# Side-chain swaps in a nanobody designed against sulfurtransferase TusA

The target was the sulfurtransferase TusA.

Target sequence: MSDGFVPKSFHYDLKGLKCPLPALKTGKRLAELAPGSLLTVETTDPLAVIDIPHLCQQDGHRLIESEKTESGHRFVIARS

Starting nanobody, numbered sequentially along the chain: QLQLQESGPGLVKPSETLSLTCTVSGGSSSKYVIVDGWIRQPPGKGLEWIGHIVNGVYTDYNPSLENRVTISVDTSKNQFSLKLSSVTAADTAVYYCARGRIVKRTGESSVVRGQGTLVTVSS

Modelled complex:
Amino acid sequence: MSDGFVPKSFHYDLKGLKCPLPALKTGKRLAELAPGSLLTVETTDPLAVIDIPHLCQQDGHRLIESEKTESGHRFVIARS
Amino acid sequence: QLQLQESGPGLVKPSETLSLTCTVSGGSSSKYVIVDGWIRQPPGKGLEWIGHIVNGVYTDYNPSLENRVTISVDTSKNQFSLKLSSVTAADTAVYYCARGRIVKRTGESSVVRGQGTLVTVSS
């Protein structure tokens, strides 16, 4: 079984942060990752459900999943 | 326990499309990112990654094959598929489906692979 089958995956806890920080920090983190890498972002800011998808569209990253959590939302993003 | 089984024709004519299906059985969980994909091993050669699809929406393909490959998911049947167009004898190989699971919170991953199915390209 090849070790390279699964893309590299990273977790980023942005709970407690408010607009504009979740989107800015997500964008900066994604720019640091290799293309094809996955980033899972945890947020509590109610505006993140607008800001994170907008960031992904603006920067050309793929938003794979947006999921409601007990305290906010979790996003899975593929770095393009 | 997660189990994968390849299915499809074992013989494909040159210039036609190779089509395989992987049926997945066993539990799934929302705590994972799901990576479904295909690898192959031509006779006497090493394993070659074909490509994968992440959560049924994000595809990444081996650049040497990308103009001929489509991977898709049918979540209602717990299946994913491979189509490889315009095949030649060089595409004769044992084809394996695989599922990777990545824990969303930690990034920790594991992979389960099917037994493999031989596909011969021959006139």

Nothing was measured in the laboratory: all structures and effects on binding were predicted by a model.

## Val57→Tyr + Ile102→Phe

In the starting design, which served as the first reference, Val57 in the binder's CDR2 loop made a backbone hydrogen bond to target Arg62 and lay against target Ile64. Ile102 in CDR3 touched target Val6 and Ser9.

Predicted affinity decreased sharply, and both swaps were discarded. The variant could not be placed reliably on TusA. One or both aromatic rings may have been too bulky, but no dependable contacts were available to confirm this.

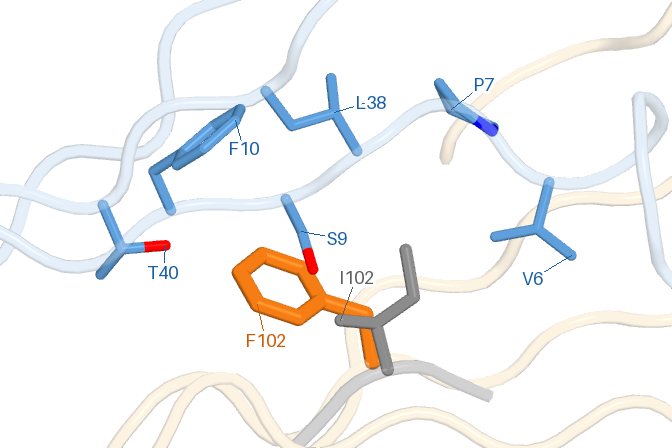
Ile102→Phe near target Val6, Pro7 and Ser9, with the old side chain in gray, the new one in orange and target residues in blue. In every panel, a dashed line is a polar contact in that particular model; only those that persist from model to model count as bonds in the text.

## Asn55→Gln + Gly107→Leu

Asn55 in CDR2 rested on target Ile64 and hydrogen-bonded to target Glu65, while Gly107 in CDR3 only grazed target Ser9.

The variant ranked about level with the reference and was not adopted. Leu107 reached target Ser9, Phe10, His11 and Thr40, whereas the longer amide of Gln55 found no stable partner. A gain at one position may have offset a loss at the other, although contacts also shifted elsewhere.

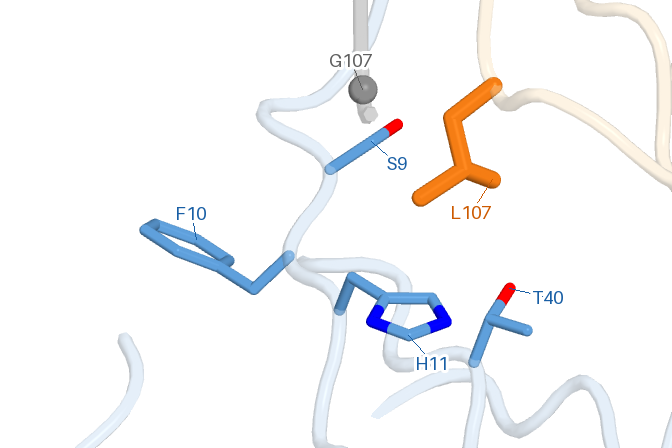
Gly107→Leu beside target Ser9, Phe10, His11 and Thr40.

## Val35→Ile + Gly37→Ile

Both swaps lay in CDR1, where Val35 touched target Pro7 and Gly37 had marginal contact with target Phe5.

The predicted effect was neutral, so the reference stood. Ile35 still met Pro7, and Ile37 lay against target Phe5 and Val6. Binder Leu47 also reached Phe5, but binder His52 lost its hydrogen bond to that residue's backbone, and binder Ala98 and Val111 lost contact with it. The added bulk apparently traded one set of interactions for another.

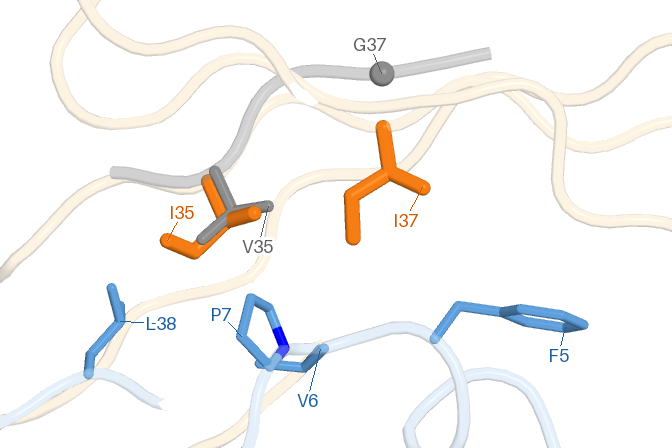
Val35→Ile + Gly37→Ile with target Phe5, Val6, Pro7 and Leu38.

## Gly107→Leu

Binder Gly107, which only brushed target Ser9, was next replaced on its own.

Predicted affinity increased, and this variant became the reference. Leu107 spread across target Ser9, Phe10 and His11, while binder Ile102 gave up its contact with Ser9. The leucine probably covered a stretch of strand that glycine, lacking a side chain, had left exposed. The result also implied that Asn55→Gln had cancelled this benefit in the earlier pair.

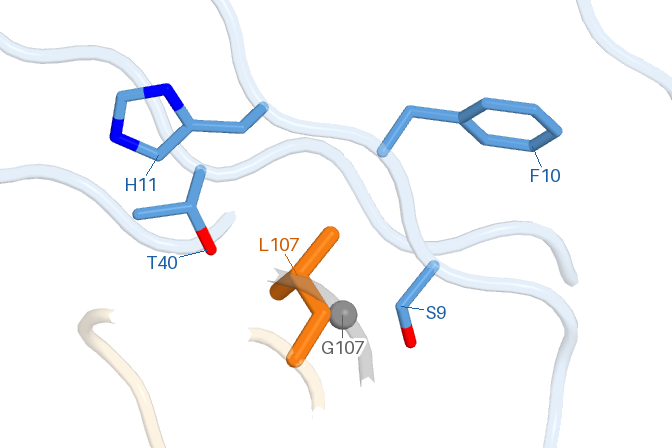
Gly107→Leu with target residues Ser9 to His11 and Thr40.

## Tyr58→Phe + Leu107→Gly

Tyr58 in CDR2 sat against target Arg62, Ile64 and Ala78. Binder Leu107 covered target Ser9, Phe10 and His11.

This pair was inferior by the score and was dropped. Phe58 kept the tyrosine's partners and added target Gly36. Gly107 retained only a faint contact with Ser9, to which binder Ile102 returned. Since the leucine had helped on its own, its removal was the likely cause.

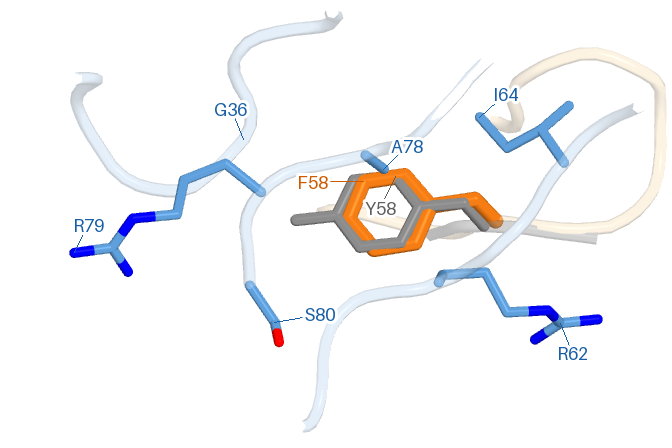
Tyr58→Phe among target Gly36, Arg62, Ile64 and Ala78.

## Gly56→Asn + Arg105→Leu

Gly56 in CDR2 had no persistent contact with TusA, and Arg105 in CDR3 skimmed target His11 and Arg74.

The variant ranked higher, and both swaps entered the reference. Leu105 settled against Arg74, Asn56 still had no regular partner, and binder Val54 gained contact with target Leu38. Removing a positive charge near Arg74 may have eased repulsion while offering a nonpolar surface to its long side chain. A change in CDR2 shape due to Asn56 was also possible, as neither swap was tested alone.

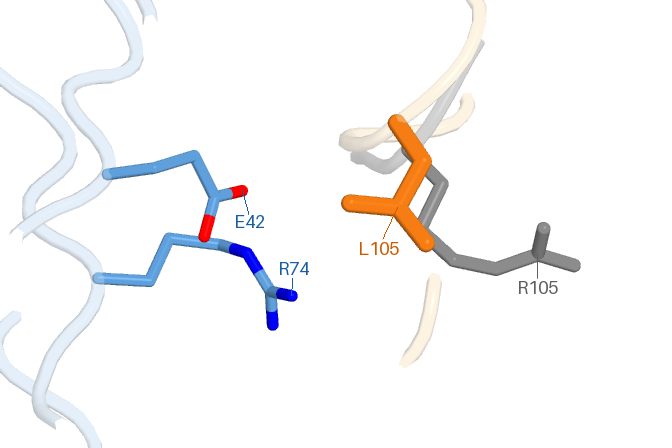
Arg105→Leu near target Glu42 and Arg74.

## Val33→Ile + Gly100→Ala

Val33 in CDR1 contacted target Val76, and Gly100 in CDR3 lay just within reach of target Phe5 and Val6.

The predicted effect was positive, making this variant the reference. Ile33 bridged target Leu38 and Val76, and Ala100 met Phe5. In the binder's framework, Leu47 reached target Ser2, while Trp49 formed a backbone hydrogen bond to Ser2 and touched target Gly4. Binder Val35 and Val111 lost contact with Phe5. Each swap added a single carbon and plausibly filled a small hydrophobic gap, although their contributions could not be separated.

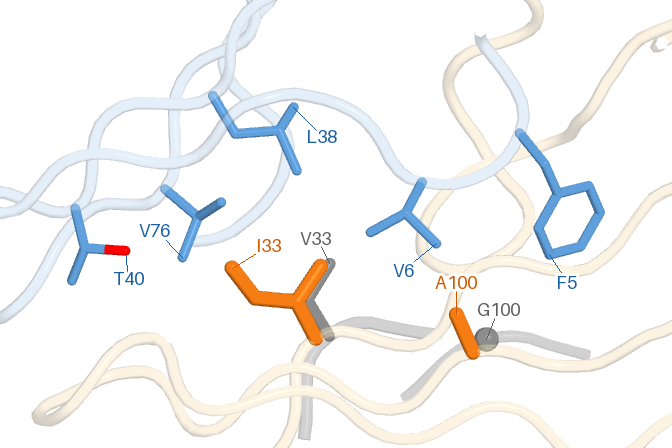
Val33→Ile + Gly100→Ala with target Phe5, Val6, Leu38 and Val76.

## Ala100→Gly + Leu105→Arg

Two CDR3 positions reverted to their starting residues. In the reference, Ala100 lay against target Phe5, and Leu105 now made only light contact with target His11, Glu42 and Arg74.

Predicted affinity decreased, so Ala100 and Leu105 stayed. Gly100 hardly reached Phe5, and Arg105 held no stable contact. Binder Ile33 lost target Leu38, and binder Leu47 and Trp49 lost their links to target Ser2. The missing methyl group, the restored charge or both could have been responsible.

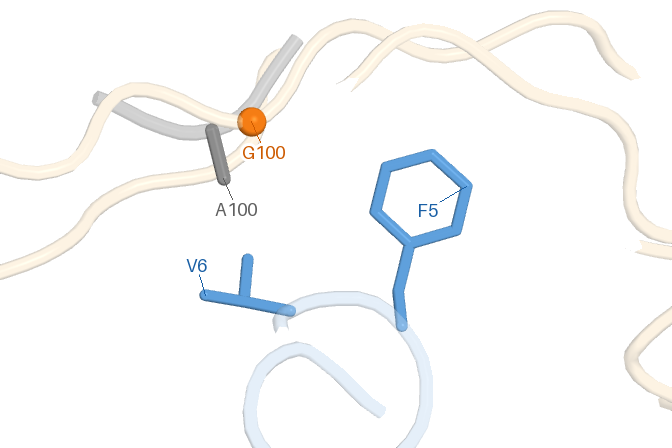
Ala100→Gly beside target Phe5 and Val6.

## Tyr58→Phe

This swap removed only the hydroxyl of binder Tyr58, which rested on target Arg62, Ile64 and Ala78.

Predicted affinity was essentially unchanged, and the reference kept its tyrosine. Phe58 preserved those contacts and again added target Gly36. The hydroxyl thus seemed dispensable, which supported attributing the earlier decrease to Leu107→Gly.

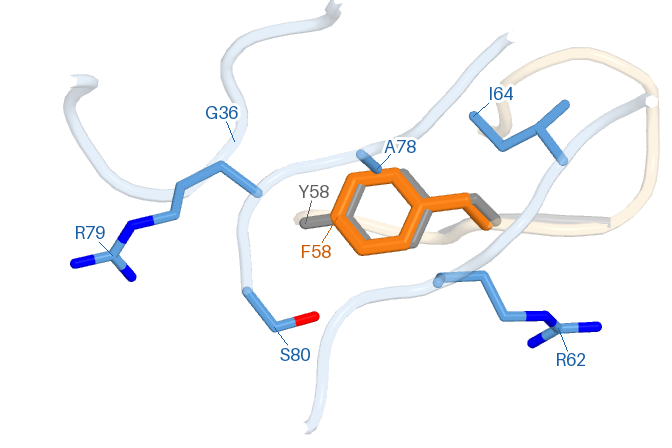
Tyr58→Phe with target Gly36, Arg62, Ile64 and Ala78 to Ser80.

## Arg99→Phe

Arg99 in CDR3 made only glancing contact with target Phe5.

The variant ranked lower and was set aside. Phe99 engaged Phe5 no more closely than arginine had. Binder Val35 and His52 gained contact with Phe5, but the framework's links to target Ser2 disappeared, as did the contact between binder Val54 and target Leu38. The effect was probably indirect, perhaps through the shape of CDR3.

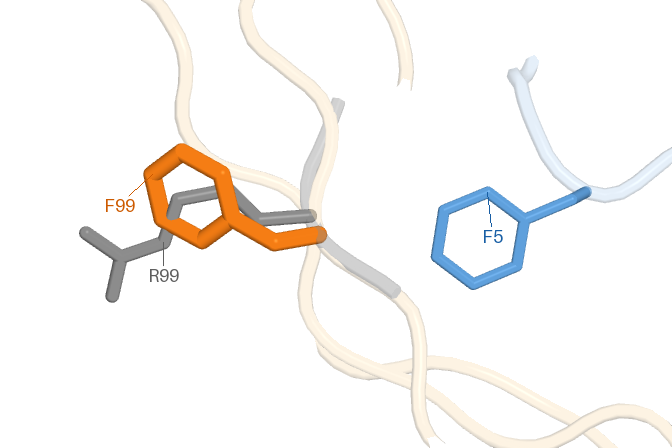
Arg99→Phe near target Phe5.

## Ile33→Leu + Arg99→Pro

Binder Ile33 spanned target Leu38 and Val76, while binder Arg99 sat at the fringe of target Phe5.

The predicted effect was strongly negative, and the reference was retained. No reliable binding geometry emerged, so contacts could not explain the result. Proline restricts the backbone and removes an amide hydrogen, which may have distorted CDR3, though leucine's different branching could also have contributed.

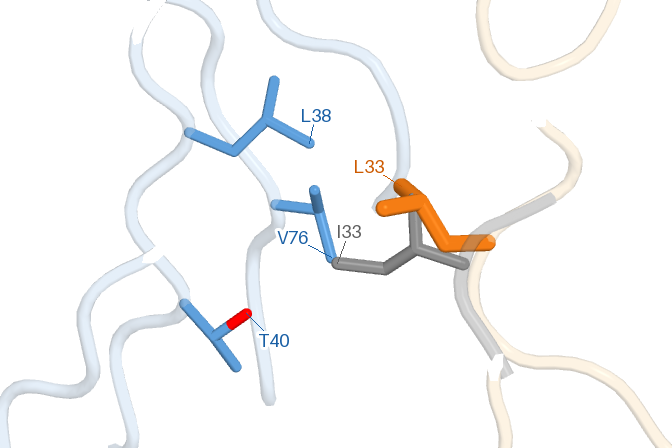
Ile33→Leu near target Leu38, Thr40 and Val76, with the variant laid onto the reference's pose.

## Val54→Ile + Leu105→Arg

Val54 in CDR2 lay against target Leu38 and Ile64. Binder Leu105 lightly touched target His11, Glu42 and Arg74.

By the score, the variant was inferior, and neither swap was kept. Ile54 held valine's contacts and added target Pro7, Arg105 only grazed Arg74, and binder Ile102 lost target Val6. Restoring Arg105 had again accompanied a decrease, consistent with charge repulsion, but crowding by Ile54 could not be excluded.

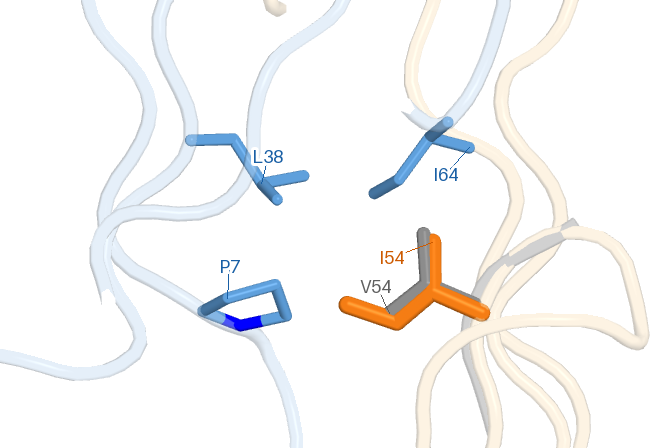
Val54→Ile among target Pro7, Leu38 and Ile64.

## Val54→Leu

Binder Val54, seated on target Leu38 and Ile64, was this time the only residue changed.

Predicted affinity decreased greatly, and valine remained. Leu54 touched the same residues, and binder Val35 and His52 gained contact with target Phe5, so the contacts did not account for the loss. The site may have needed valine's compact, β-branched shape, with leucine fitting only under strain.

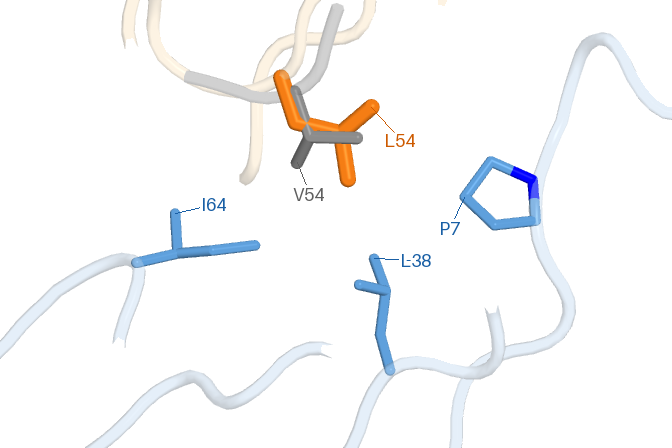
Val54→Leu with target Pro7, Leu38 and Ile64.

## Ile33→His + Ala98→Met

Binder Ile33 covered target Leu38 and Val76, and Ala98 in CDR3 abutted target Phe5.

The pair ranked far lower and was rejected. Both new residues kept those partners, and His33 added a hydrogen bond to target Thr40. However, binder Val54 lost target Ile64, and the framework lost its hold on target Ser2. A polar ring on a hydrophobic patch, or a long methionine in alanine's space, may have cost more than the new bond supplied.

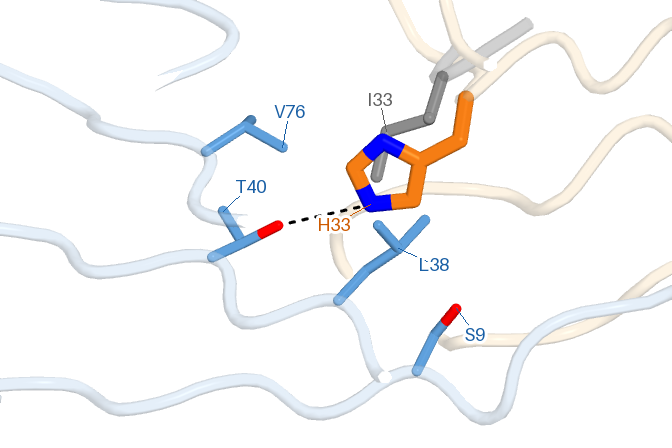
Ile33→His near target Ser9, Leu38, Thr40 and Val76.

## His52→Leu

His52 in CDR2 hydrogen-bonded to the backbone of target Gly4 and Phe5 and leaned on target Pro7.

The swap had a negative predicted effect and was not carried forward. Leu52 touched Phe5 and Pro7, but its side chain could form no hydrogen bonds. Binder Leu47, Trp49 and Ile102 also lost contact with target Ser2, Phe5 and Pro7, respectively. Histidine's polar contacts probably helped position the target's N-terminal loop.

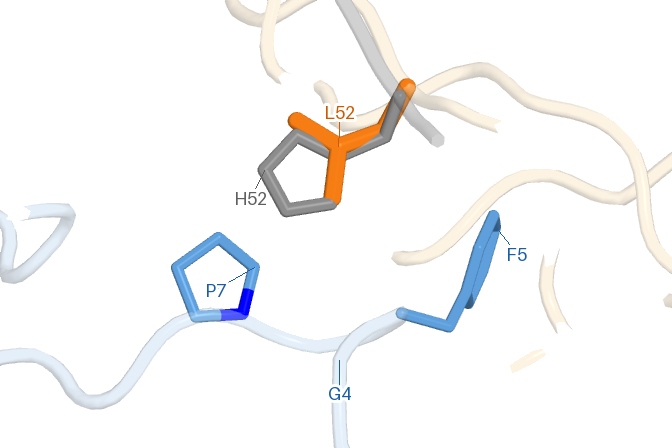
His52→Leu beside target Gly4, Phe5 and Pro7.

## Ile33→Met + Asn55→Trp

Binder Ile33 contacted target Leu38 and Val76, while binder Asn55 touched target Ile64 and hydrogen-bonded to target Glu65.

The variant was far inferior by the score, leaving the reference in place. Met33 kept Leu38 but exchanged Val76 for Ile64, and Trp55 made no lasting contact. Binder Asn56 gained a backbone hydrogen bond to target Arg62, while binder Trp49 lost its bond to target Ser2. As with glutamine, losing the interactions of Asn55 was a plausible cost, although methionine may have shared the responsibility.

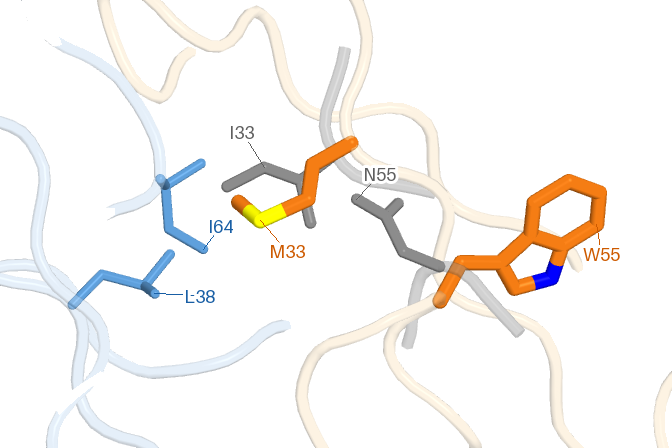
Ile33→Met + Asn55→Trp near target Leu38 and Ile64, with the reference binder laid onto the variant's pose.

## Val33→Ile + Gly56→Asn + Gly100→Ala + Arg105→Leu + Gly107→Leu

The best design overall was the reference established by Val33→Ile + Gly100→Ala, which also carried Gly107→Leu and Gly56→Asn + Arg105→Leu. It ranked far higher than the starting nanobody, and its interface was predicted with confidence.

Final sequence: QLQLQESGPGLVKPSETLSLTCTVSGGSSSKYIIVDGWIRQPPGKGLEWIGHIVNNVYTDYNPSLENRVTISVDTSKNQFSLKLSSVTAADTAVYYCARARIVKLTLESSVVRGQGTLVTVSS

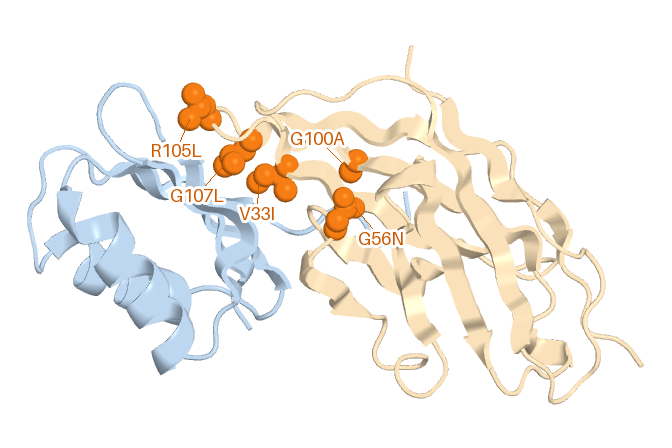
The whole final complex, with TusA in pale blue, the binder in pale orange and the side chains that differ from the start as orange spheres.

## What the predictions favored against TusA

On the target's strands, the predictions favored closely fitted nonpolar side chains: binder Ile33 and Val54 over target Leu38, Ile64 and Val76, and either tyrosine or phenylalanine at binder position 58. Leucine at position 107, covering target Ser9 to His11, was the only gain traced to a single swap. Polar contacts accompanied this packing, with binder Asn55 bonded to target Glu65, the backbone of binder Val57 bonded to target Arg62, and binder Lys104 forming salt bridges with target Glu65 and Glu67. Lys104 was never varied. Near target Arg74, designs with leucine at binder position 105 outranked those with arginine, though always alongside another swap.

The target's N-terminal loop was best accommodated by hydrogen bonds from binder His52 and Trp49, with the small Ala98 and Ala100 against target Phe5, and binder Val35 and Ile102 against target Pro7.

The predictions argued against leucine at binder positions 52 and 54, phenylalanine at 99 and, less directly, larger residues at 55. Tyr57, Phe102, Met98, Pro99 and leucine, histidine or methionine at 33 appeared only in pairs that ranked far lower, so each remained suspect without being individually implicated. Overall, modest nonpolar additions that preserved the existing hydrogen bonds were favored, while extra contacts alone did not ensure higher predicted affinity.